The target is ribosomal silencing factor RsfS from Ichthyocystis.

Target sequence: MDDLLHQLIINTLETHKAQDVVFLDTSSFSTIFDSMIVASVGNPRHVQALGRYLVEALRKDKYQIVGVEGEGDGNWILIDAGVTIIHIMLTEVREYYAIEELWNKSPGSSRK

Starting nanobody, numbered sequentially along its chain: EVQLVESGGGLVQAGGSLRLSCVASGITDDLKYMAWYRQPPGNERDWVATILLAVTFYADSVKGRFTVSRDNAKNTLYLQMNSLEPEDTATYYCWDYKGDIWGQGTLVTVSS

Backbone model:
Amino acid sequence: MDDLLHQLIINTLETHKAQDVVFLDTSSFSTIFDSMIVASVGNPRHVQALGRYLVEALRKDKYQIVGVEGEGDGNWILIDAGVTIIHIMLTEVREYYAIEELWNKSPGSSRK
Amino acid sequence: EVQLVESGGGLVQAGGSLRLSCVASGITDDLKYMAWYRQPPGNERDWVATILLAVTFYADSVKGRFTVSRDNAKNTLYLQMNSLEPEDTATYYCWDYKGDIWGQGTLVTVSS
Repeated sequence: MDDLLHQLIINTLETHKAQDVVFLDTSSFSTIFDSMIVASVGNPRHVQALGRYLVEALRKDKYQIVGVEGEGDGNWILIDAGVTIIHIMLTEVREYYAIEELWNKSPGSSRK
Repeated sequence: EVQLVESGGGLVQAGGSLRLSCVASGITDDLKYMAWYRQPPGNERDWVATILLAVTFYADSVKGRFTVSRDNAKNTLYLQMNSLEPEDTATYYCWDYKGDIWGQGTLVTVSS
């Protein structure tokens, strides 16, 4: 089941031209969810559109959506699909926050 | 620039609870990624918990006992600490990733 969910998310992101789609196993850091998927796009309207496409795809296949954050600003949208958290970010916002490093090291105090 | 001020620390018996506050002031319109750290006496600063937008993550040592929340109207990040143990004794710091800004810290002492 998790593999099917991850594949749906990754396929949707790639179909809609997201860049640098990365899967992260976060099960050692959280009891609430098992994975994150992070993707980049080049402009705020594309961030917002991709968020809508992914929500639609998840709903169509009857997956749980616990919440959606950040829809209005077009810089960073977070979709909480329960076992998986999806981050859709402007490329420069993703580079700045470097959230992939959070799970390997302490935030801000490790590699920059 | 943002400034962070922690409060709510104090002396508490083992098994007790405290709620820490981190009030952000100044330029506060981009506080999407924040964290709590703690520094036990004589030790290095350790990661405690992180909030990304509305999603929270915890160190193994505090999972199930600590809860991070945020009140955006008040620009305040909270750390609810339950079932406190003497090992939780530390100065607790609030951190903003984007600005790489730390608060001054608030001391928590847990006595047996």

Every structure and binding outcome here comes from computation, not from experiment.

How would you describe the impact of Y33R/T56P/Y97K, one mutation in each of the binder's three CDR loops, on a starting design with no reliable placement on the target? Positive, most likely, and this variant becomes the baseline. Binder R33 hydrogen-bonds to the backbone of target Y97 and A98 and rests against Y97 and L102. Binder K97 also meets target Y97, while binder P56 only grazes target F33. Arginine's hydrogen bonds may help fix the orientation, though the three mutations cannot be credited separately.

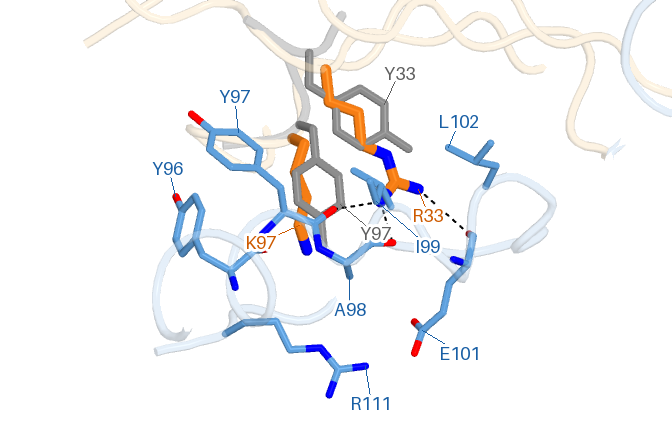
Y33R/Y97K near target Y97, A98 and L102, with old side chains in gray, new ones in orange and target residues in blue. Here and below, any dashes link polar atoms that lie close in one sampled model; the text goes by what most predictions agree on, which may be fewer bonds.

Is binding lower or higher after K32D/P56R, given that binder K32 forms a salt bridge with target D73 and lies against W76 and Y97, while binder P56 skims target F33? Much lower, by prediction, and no convincing complex forms. Aspartate is shorter than lysine and would face a like charge, which could explain the loss, but the arginine may contribute too.

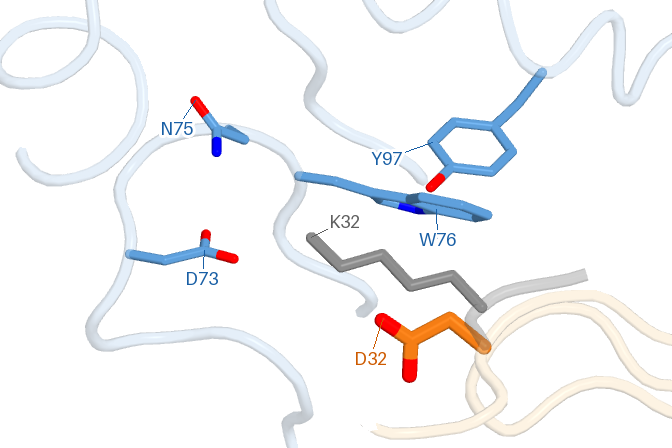
K32D overlaid on the baseline's pose, beside target D73, W76 and Y97.

Could F57Y/K97F/K98W give the binder a tighter hold? Binder F57 sits among target T26, F29, F33, M36 and L102, binder K97 touches target Y97, and binder K98 contacts target Y96, partly through a backbone hydrogen bond. No, the predicted hold is far looser, with no dependable pose. A hydroxyl in a mostly nonpolar pocket or two bulky rings in CDR3 could be responsible.

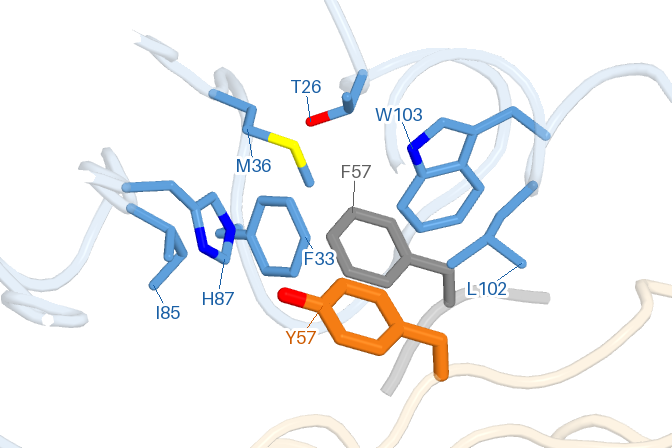
F57Y among target T26, F33, M36 and L102.

Does R33H/L52Q make this binder stickier, when it replaces the arginine bonded to the backbone of target Y97 and A98 and a CDR2 leucine lying against target W76, I99 and L102? No, it is modelled as less sticky, and its placement becomes uncertain. Histidine probably lacks arginine's reach, and glutamine brings a polar amide to a greasy surface.

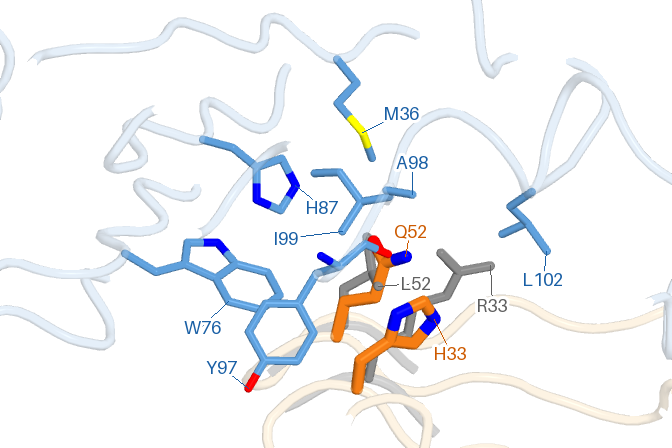
R33H/L52Q with target W76, Y97, A98, I99 and L102.

Does F57A/K97L confer improved recognition by changing the ring nestled among target T26, F29, F33, M36 and L102, along with the lysine beside target Y97? No, predicted recognition worsens sharply, leaving no trustworthy pose. Alanine would leave most of the ring's space empty, a plausible cause, although the effect of K97L is not separated.

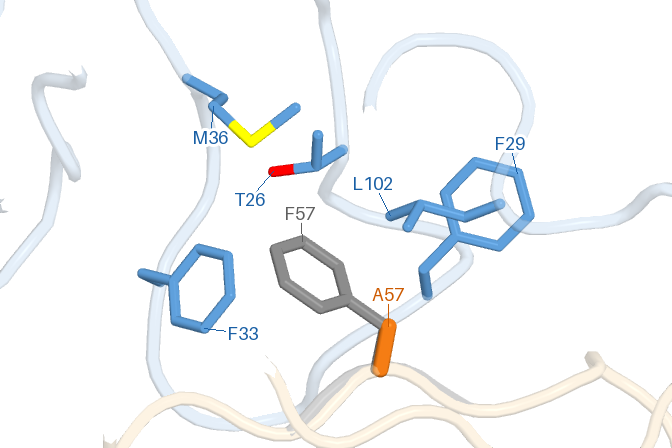
F57A overlaid on the baseline's pose, among target F29, F33, M36 and L102.

What is the impact of R33N/A54S/F57L on binding? These mutations alter the arginine that holds the target backbone at Y97 and A98, an alanine touching target E69, and the phenylalanine in the target's F29 and F33 pocket. The impact is most likely strongly negative, and the binder finds no settled position. Asparagine may be too short to keep arginine's bonds, but this variant alone cannot assign blame.

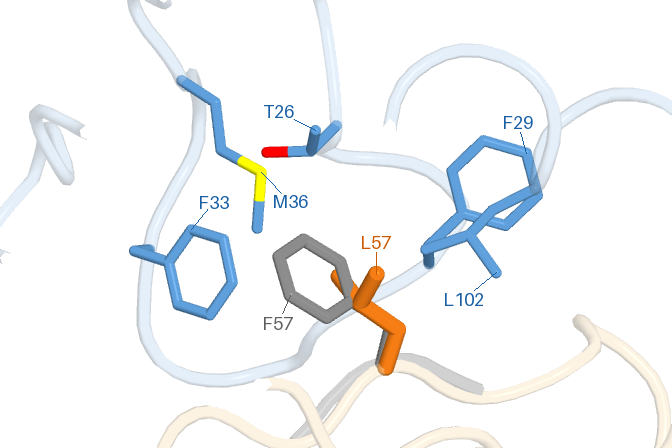
F57L with target T26, F29, F33, M36 and L102.

Is binding lower or higher after F57L/K98P, which changes that same pocket phenylalanine and the CDR3 lysine whose backbone bonds to target Y96? Higher, as computed, and both mutations enter the baseline. Binder L57 keeps contact with target T26, F29, F33 and M36, binder P98 lies against target Y96 and Y97, and binder L52 now reaches target M36. Binder D30 loses a hydrogen bond to target Y97, and binder W47 leaves target W103. Leucine seems sufficient for the pocket and proline may stiffen the loop, though either could supply the gain.

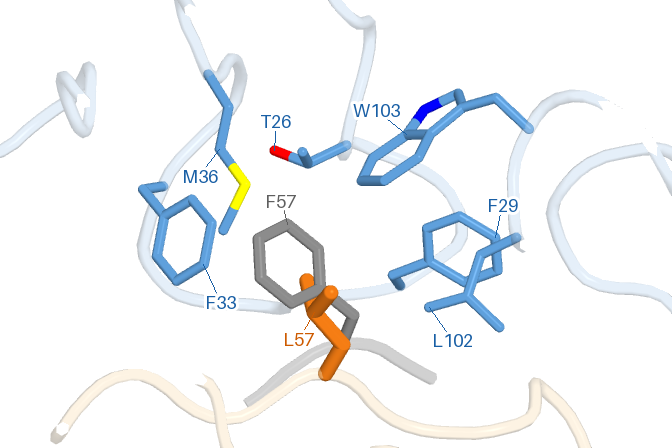
F57L beside target F29, F33, M36, L102 and W103.

Could A54S alone, at the CDR2 alanine resting on target E69, give a tighter hold? Yes, the predicted hold is tighter, and the mutation is kept. Binder S54 hydrogen-bonds to target E69 through both side chain and backbone, and binder D30 gains a bond to target Y96. A small hydroxyl appears well matched to the carboxylate. With A54S and F57L now both accepted, R33N looks the likeliest problem in the earlier triple variant, though that one also lacked K98P.

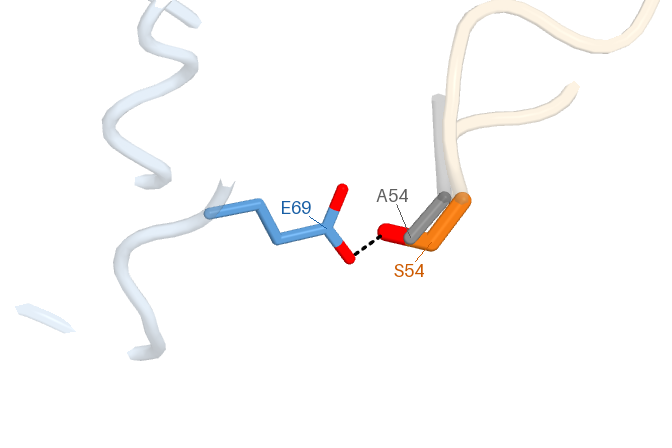
A54S next to target E69.

Does K32V/L57K make the binder stickier, given that its K32 pairs with target D73 and touches W76 and Y97, and its L57 now contacts target T26, F29, F33 and L102? No, it is expected to be far less sticky, with no clear docking position. Burying a lysine among nonpolar residues is probably costly, and valine offers neither the length nor the charge of binder K32.

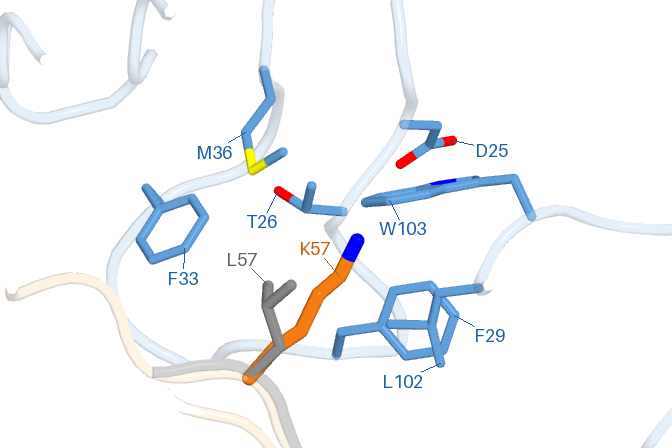
L57K overlaid on the baseline's pose, near target T26, F29, F33 and L102.

Does L52E/P56K improve recognition, where binder L52 lies against target M36, W76, H87 and I99 and binder P56 brushes target F33? No, computed recognition is much worse, and no reliable complex emerges. The glutamate is the stronger suspect, since its charge would have to shed water to enter a largely hydrophobic site.

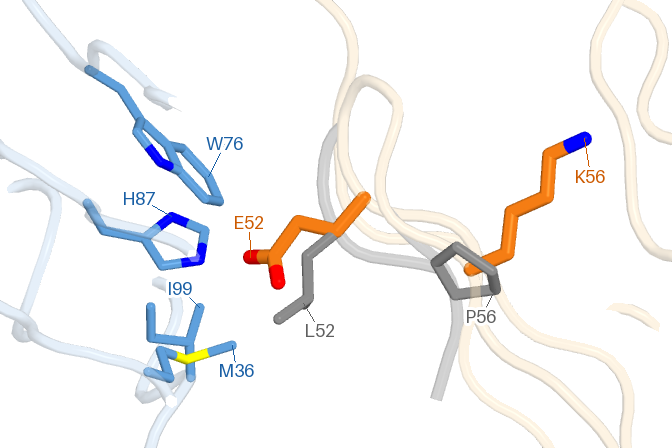
L52E/P56K with target M36, W76, H87 and I99.

How would you describe the impact of L52T/L53I, which changes the leucine on target M36, W76, H87 and I99 and its neighbour on target E69, W76 and L78? Very negative, most likely, with the pose no longer defined. Both replacements branch close to the backbone, so they may fail to follow the surface as leucine does, even though isoleucine is similarly greasy.

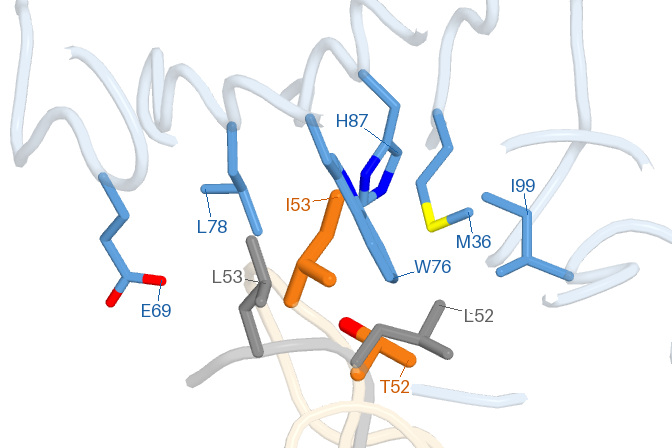
L52T/L53I overlaid on the baseline's pose, with target M36, E69, W76, L78 and I99.

Is binding lower or higher after L53N/P98L, replacing the leucine against target E69, W76 and L78 and the proline against target Y96 and Y97? Far lower in the prediction, which yields no credible arrangement. Asparagine would give up nonpolar contact, and removing proline may loosen CDR3.

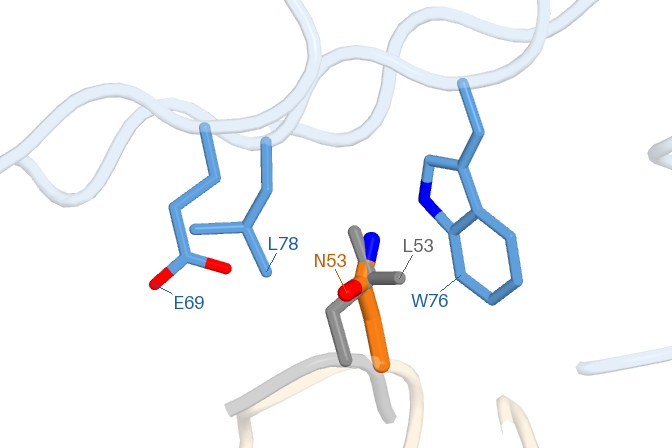
L53N beside target E69, W76 and L78.

Could L52I/L57Y tighten the hold, starting from binder L52 on target M36, W76, H87 and I99 and binder L57 on target T26, F29, F33 and L102? No, the modelled hold is much looser, although the binder still docks. Its I52 retains only target W76 and I99, and its Y57 loses target T26. Target E69 also loses its contact with binder L53 and its bond to the backbone of binder S54. The altered shapes seem to unseat CDR2.

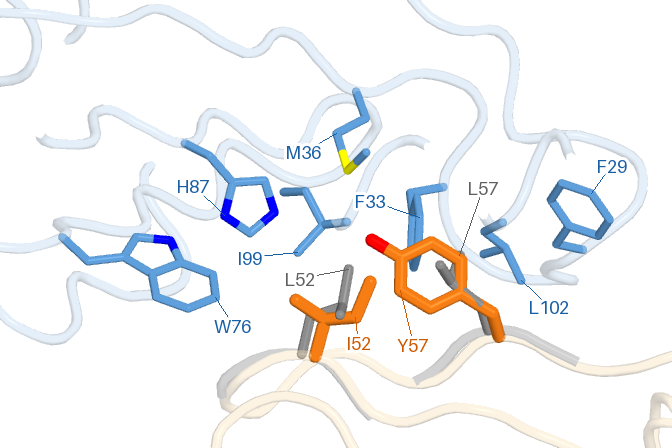
L52I/L57Y among target F29, F33, W76, I99 and L102.

Does L53R/V55L make the binder stickier, when its L53 touches target E69, W76 and L78 and its V55 touches target F33, L78 and I85? No, it is predicted to be far less sticky and cannot be placed with confidence. Arginine could in principle pair with target E69, but its charge may suit the adjoining nonpolar surface poorly, and leucine may crowd the valine's site.

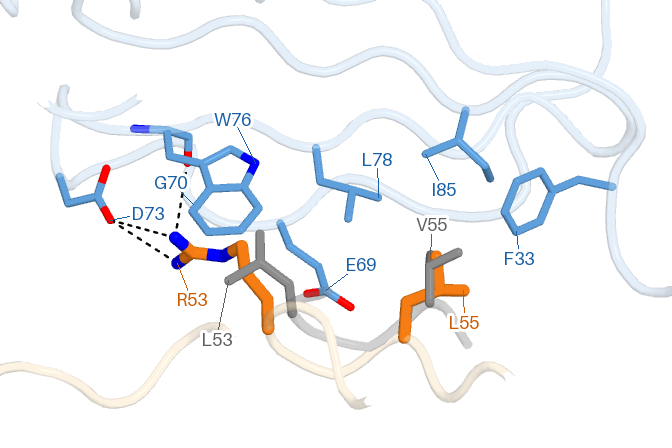
L53R/V55L with target F33, E69, W76, L78 and I85.

Does S54G/Y58F/K97F confer improved recognition? Binder S54 hydrogen-bonds to target E69, binder Y58 pairs backbone to backbone with target F29, and binder K97 lightly brushes target Y97, A98 and E101. No, modelled recognition worsens greatly. Binder F58 keeps the backbone bond and binder F97 meets target Y97, A98 and R111, but binder G54 makes no lasting contact. Among other shifts, binder R33 loses a salt bridge to target E101 and binder D30 its bond to target Y96. The lost polar links probably outweigh the contacts gained.

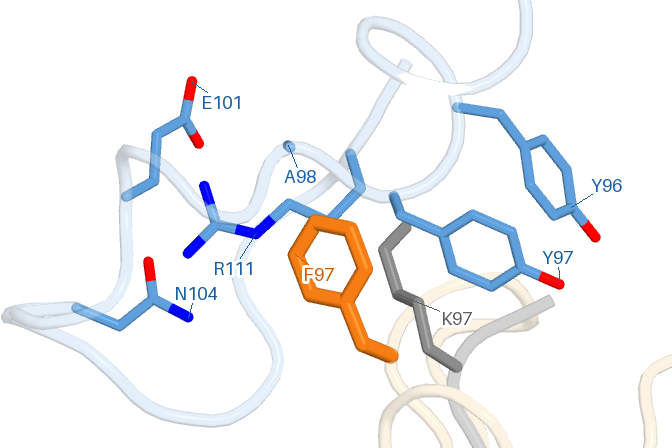
K97F near target Y97, A98, E101 and R111.

What impact does L52Y have by itself, at the leucine enclosed by target M36, W76, H87 and I99? A heavily negative one, most likely, with no stable placement. Tyrosine is probably too large or too polar here. Together with the glutamine, glutamate, threonine and isoleucine variants, this suggests a site sensitive to both shape and polarity.

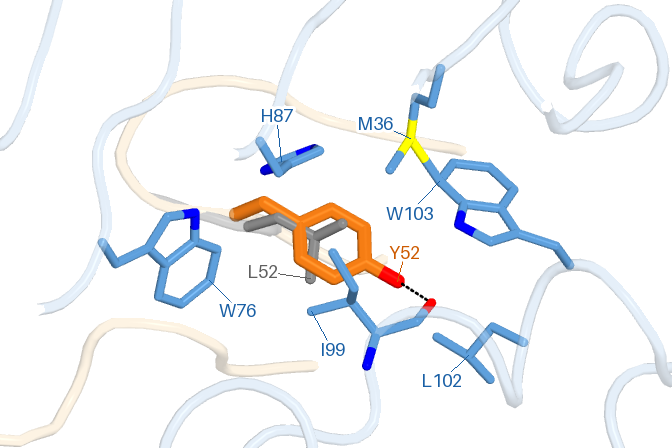
L52Y among target M36, W76, H87 and I99.

Is binding lower or higher after D30G/V55A, which removes an aspartate hydrogen-bonded to target Y96 and trims the valine touching target F33, L78 and I85? Higher, by prediction, and this becomes the baseline. Binder G30 has no persistent contact, and binder A55 touches only target I85. The binder's framework R70 gains a salt bridge to target E69, while its K32 loses the bridge to target D73 and its L52 leaves target H87. Smaller residues may let the binder settle differently, but the contacts do not clearly explain the gain.

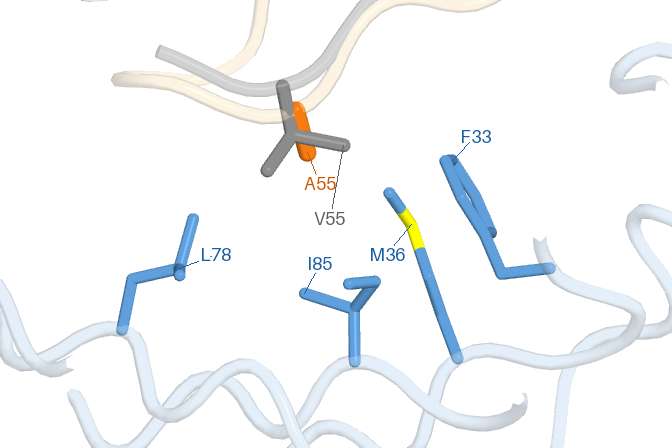
V55A beside target F33, L78 and I85.

Could L52M/L53Q/K97R give a tighter hold, with binder L52 now on target M36 and I99, binder L53 on target E69, W76 and L78, and binder K97 just skirting target Y96, Y97, A98 and E101? No, a far looser hold is expected, and the pose is unresolved. Changing both leucines probably matters more than exchanging one peripheral positive charge for another.

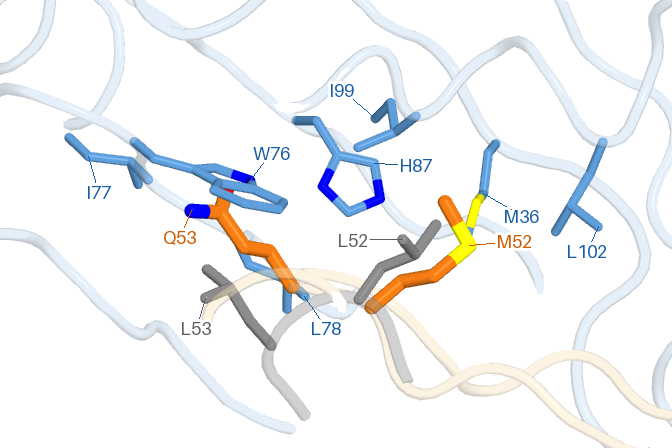
L52M/L53Q overlaid on the baseline's pose, with target M36, W76, L78 and I99.

Does L53Y alone, at the leucine covering target E69, W76 and L78, make the binder stickier? No, it is computed to be less sticky. Binder Y53 keeps those partners, adds target G70 and hydrogen-bonds to the backbone of target W76, yet binder S54 loses its backbone bond to target E69. The larger ring may gain its contacts at the price of displacing its neighbour.

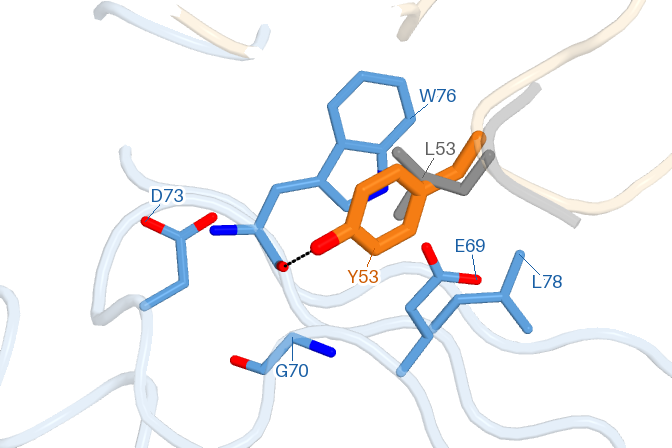
L53Y with target E69, G70, W76 and L78.

Which design comes out best overall? It is the one carrying D30G/Y33R/A54S/V55A/T56P/F57L/Y97K/K98P, which has a confidently modelled interface and is predicted to bind far better than the start.

Final sequence: EVQLVESGGGLVQAGGSLRLSCVASGITDGLKRMAWYRQPPGNERDWVATILLSAPLYADSVKGRFTVSRDNAKNTLYLQMNSLEPEDTATYYCWDKPGDIWGQGTLVTVSS

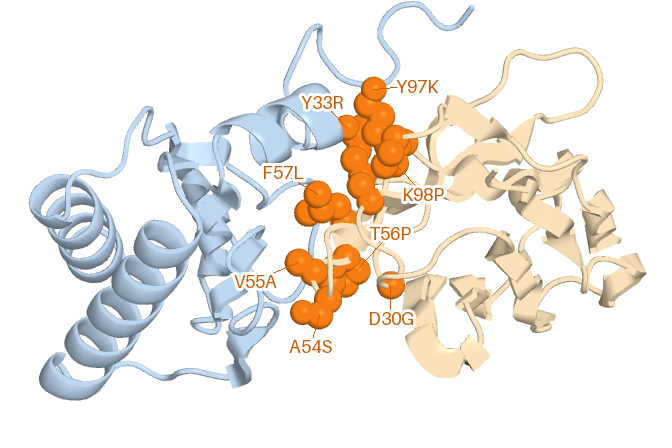
The final complex, with the target in pale blue, the binder in pale orange and side chains that differ from the start as orange spheres.

What does this target want from a binder? The predictions favor a compact, mostly hydrophobic CDR2: leucine at 52 against target M36 and I99, leucine at 53 against target W76 and L78, a small residue at 55 beside target I85, and leucine, or phenylalanine, at 57 by target F29 and F33.

Around that core they favor well-placed polar groups. Binder S54 and R70 engage target E69, binder R33 reaches target E101 and the backbone of Y97 and A98, and the backbone of binder Y58 pairs with target F29. Binder K32 and P98 lie against the target's aromatic residues, while framework W47 and K63 add contacts around target F29.

The predictions disfavor tyrosine at binder positions 52 and 53. Less certainly, since these mutations come with others, they also disfavor polar or charged residues at 52, 53 and 57, branching near the backbone at 52 and 53, alanine at 57, glycine at 54, and shorter side chains at 32 and 33.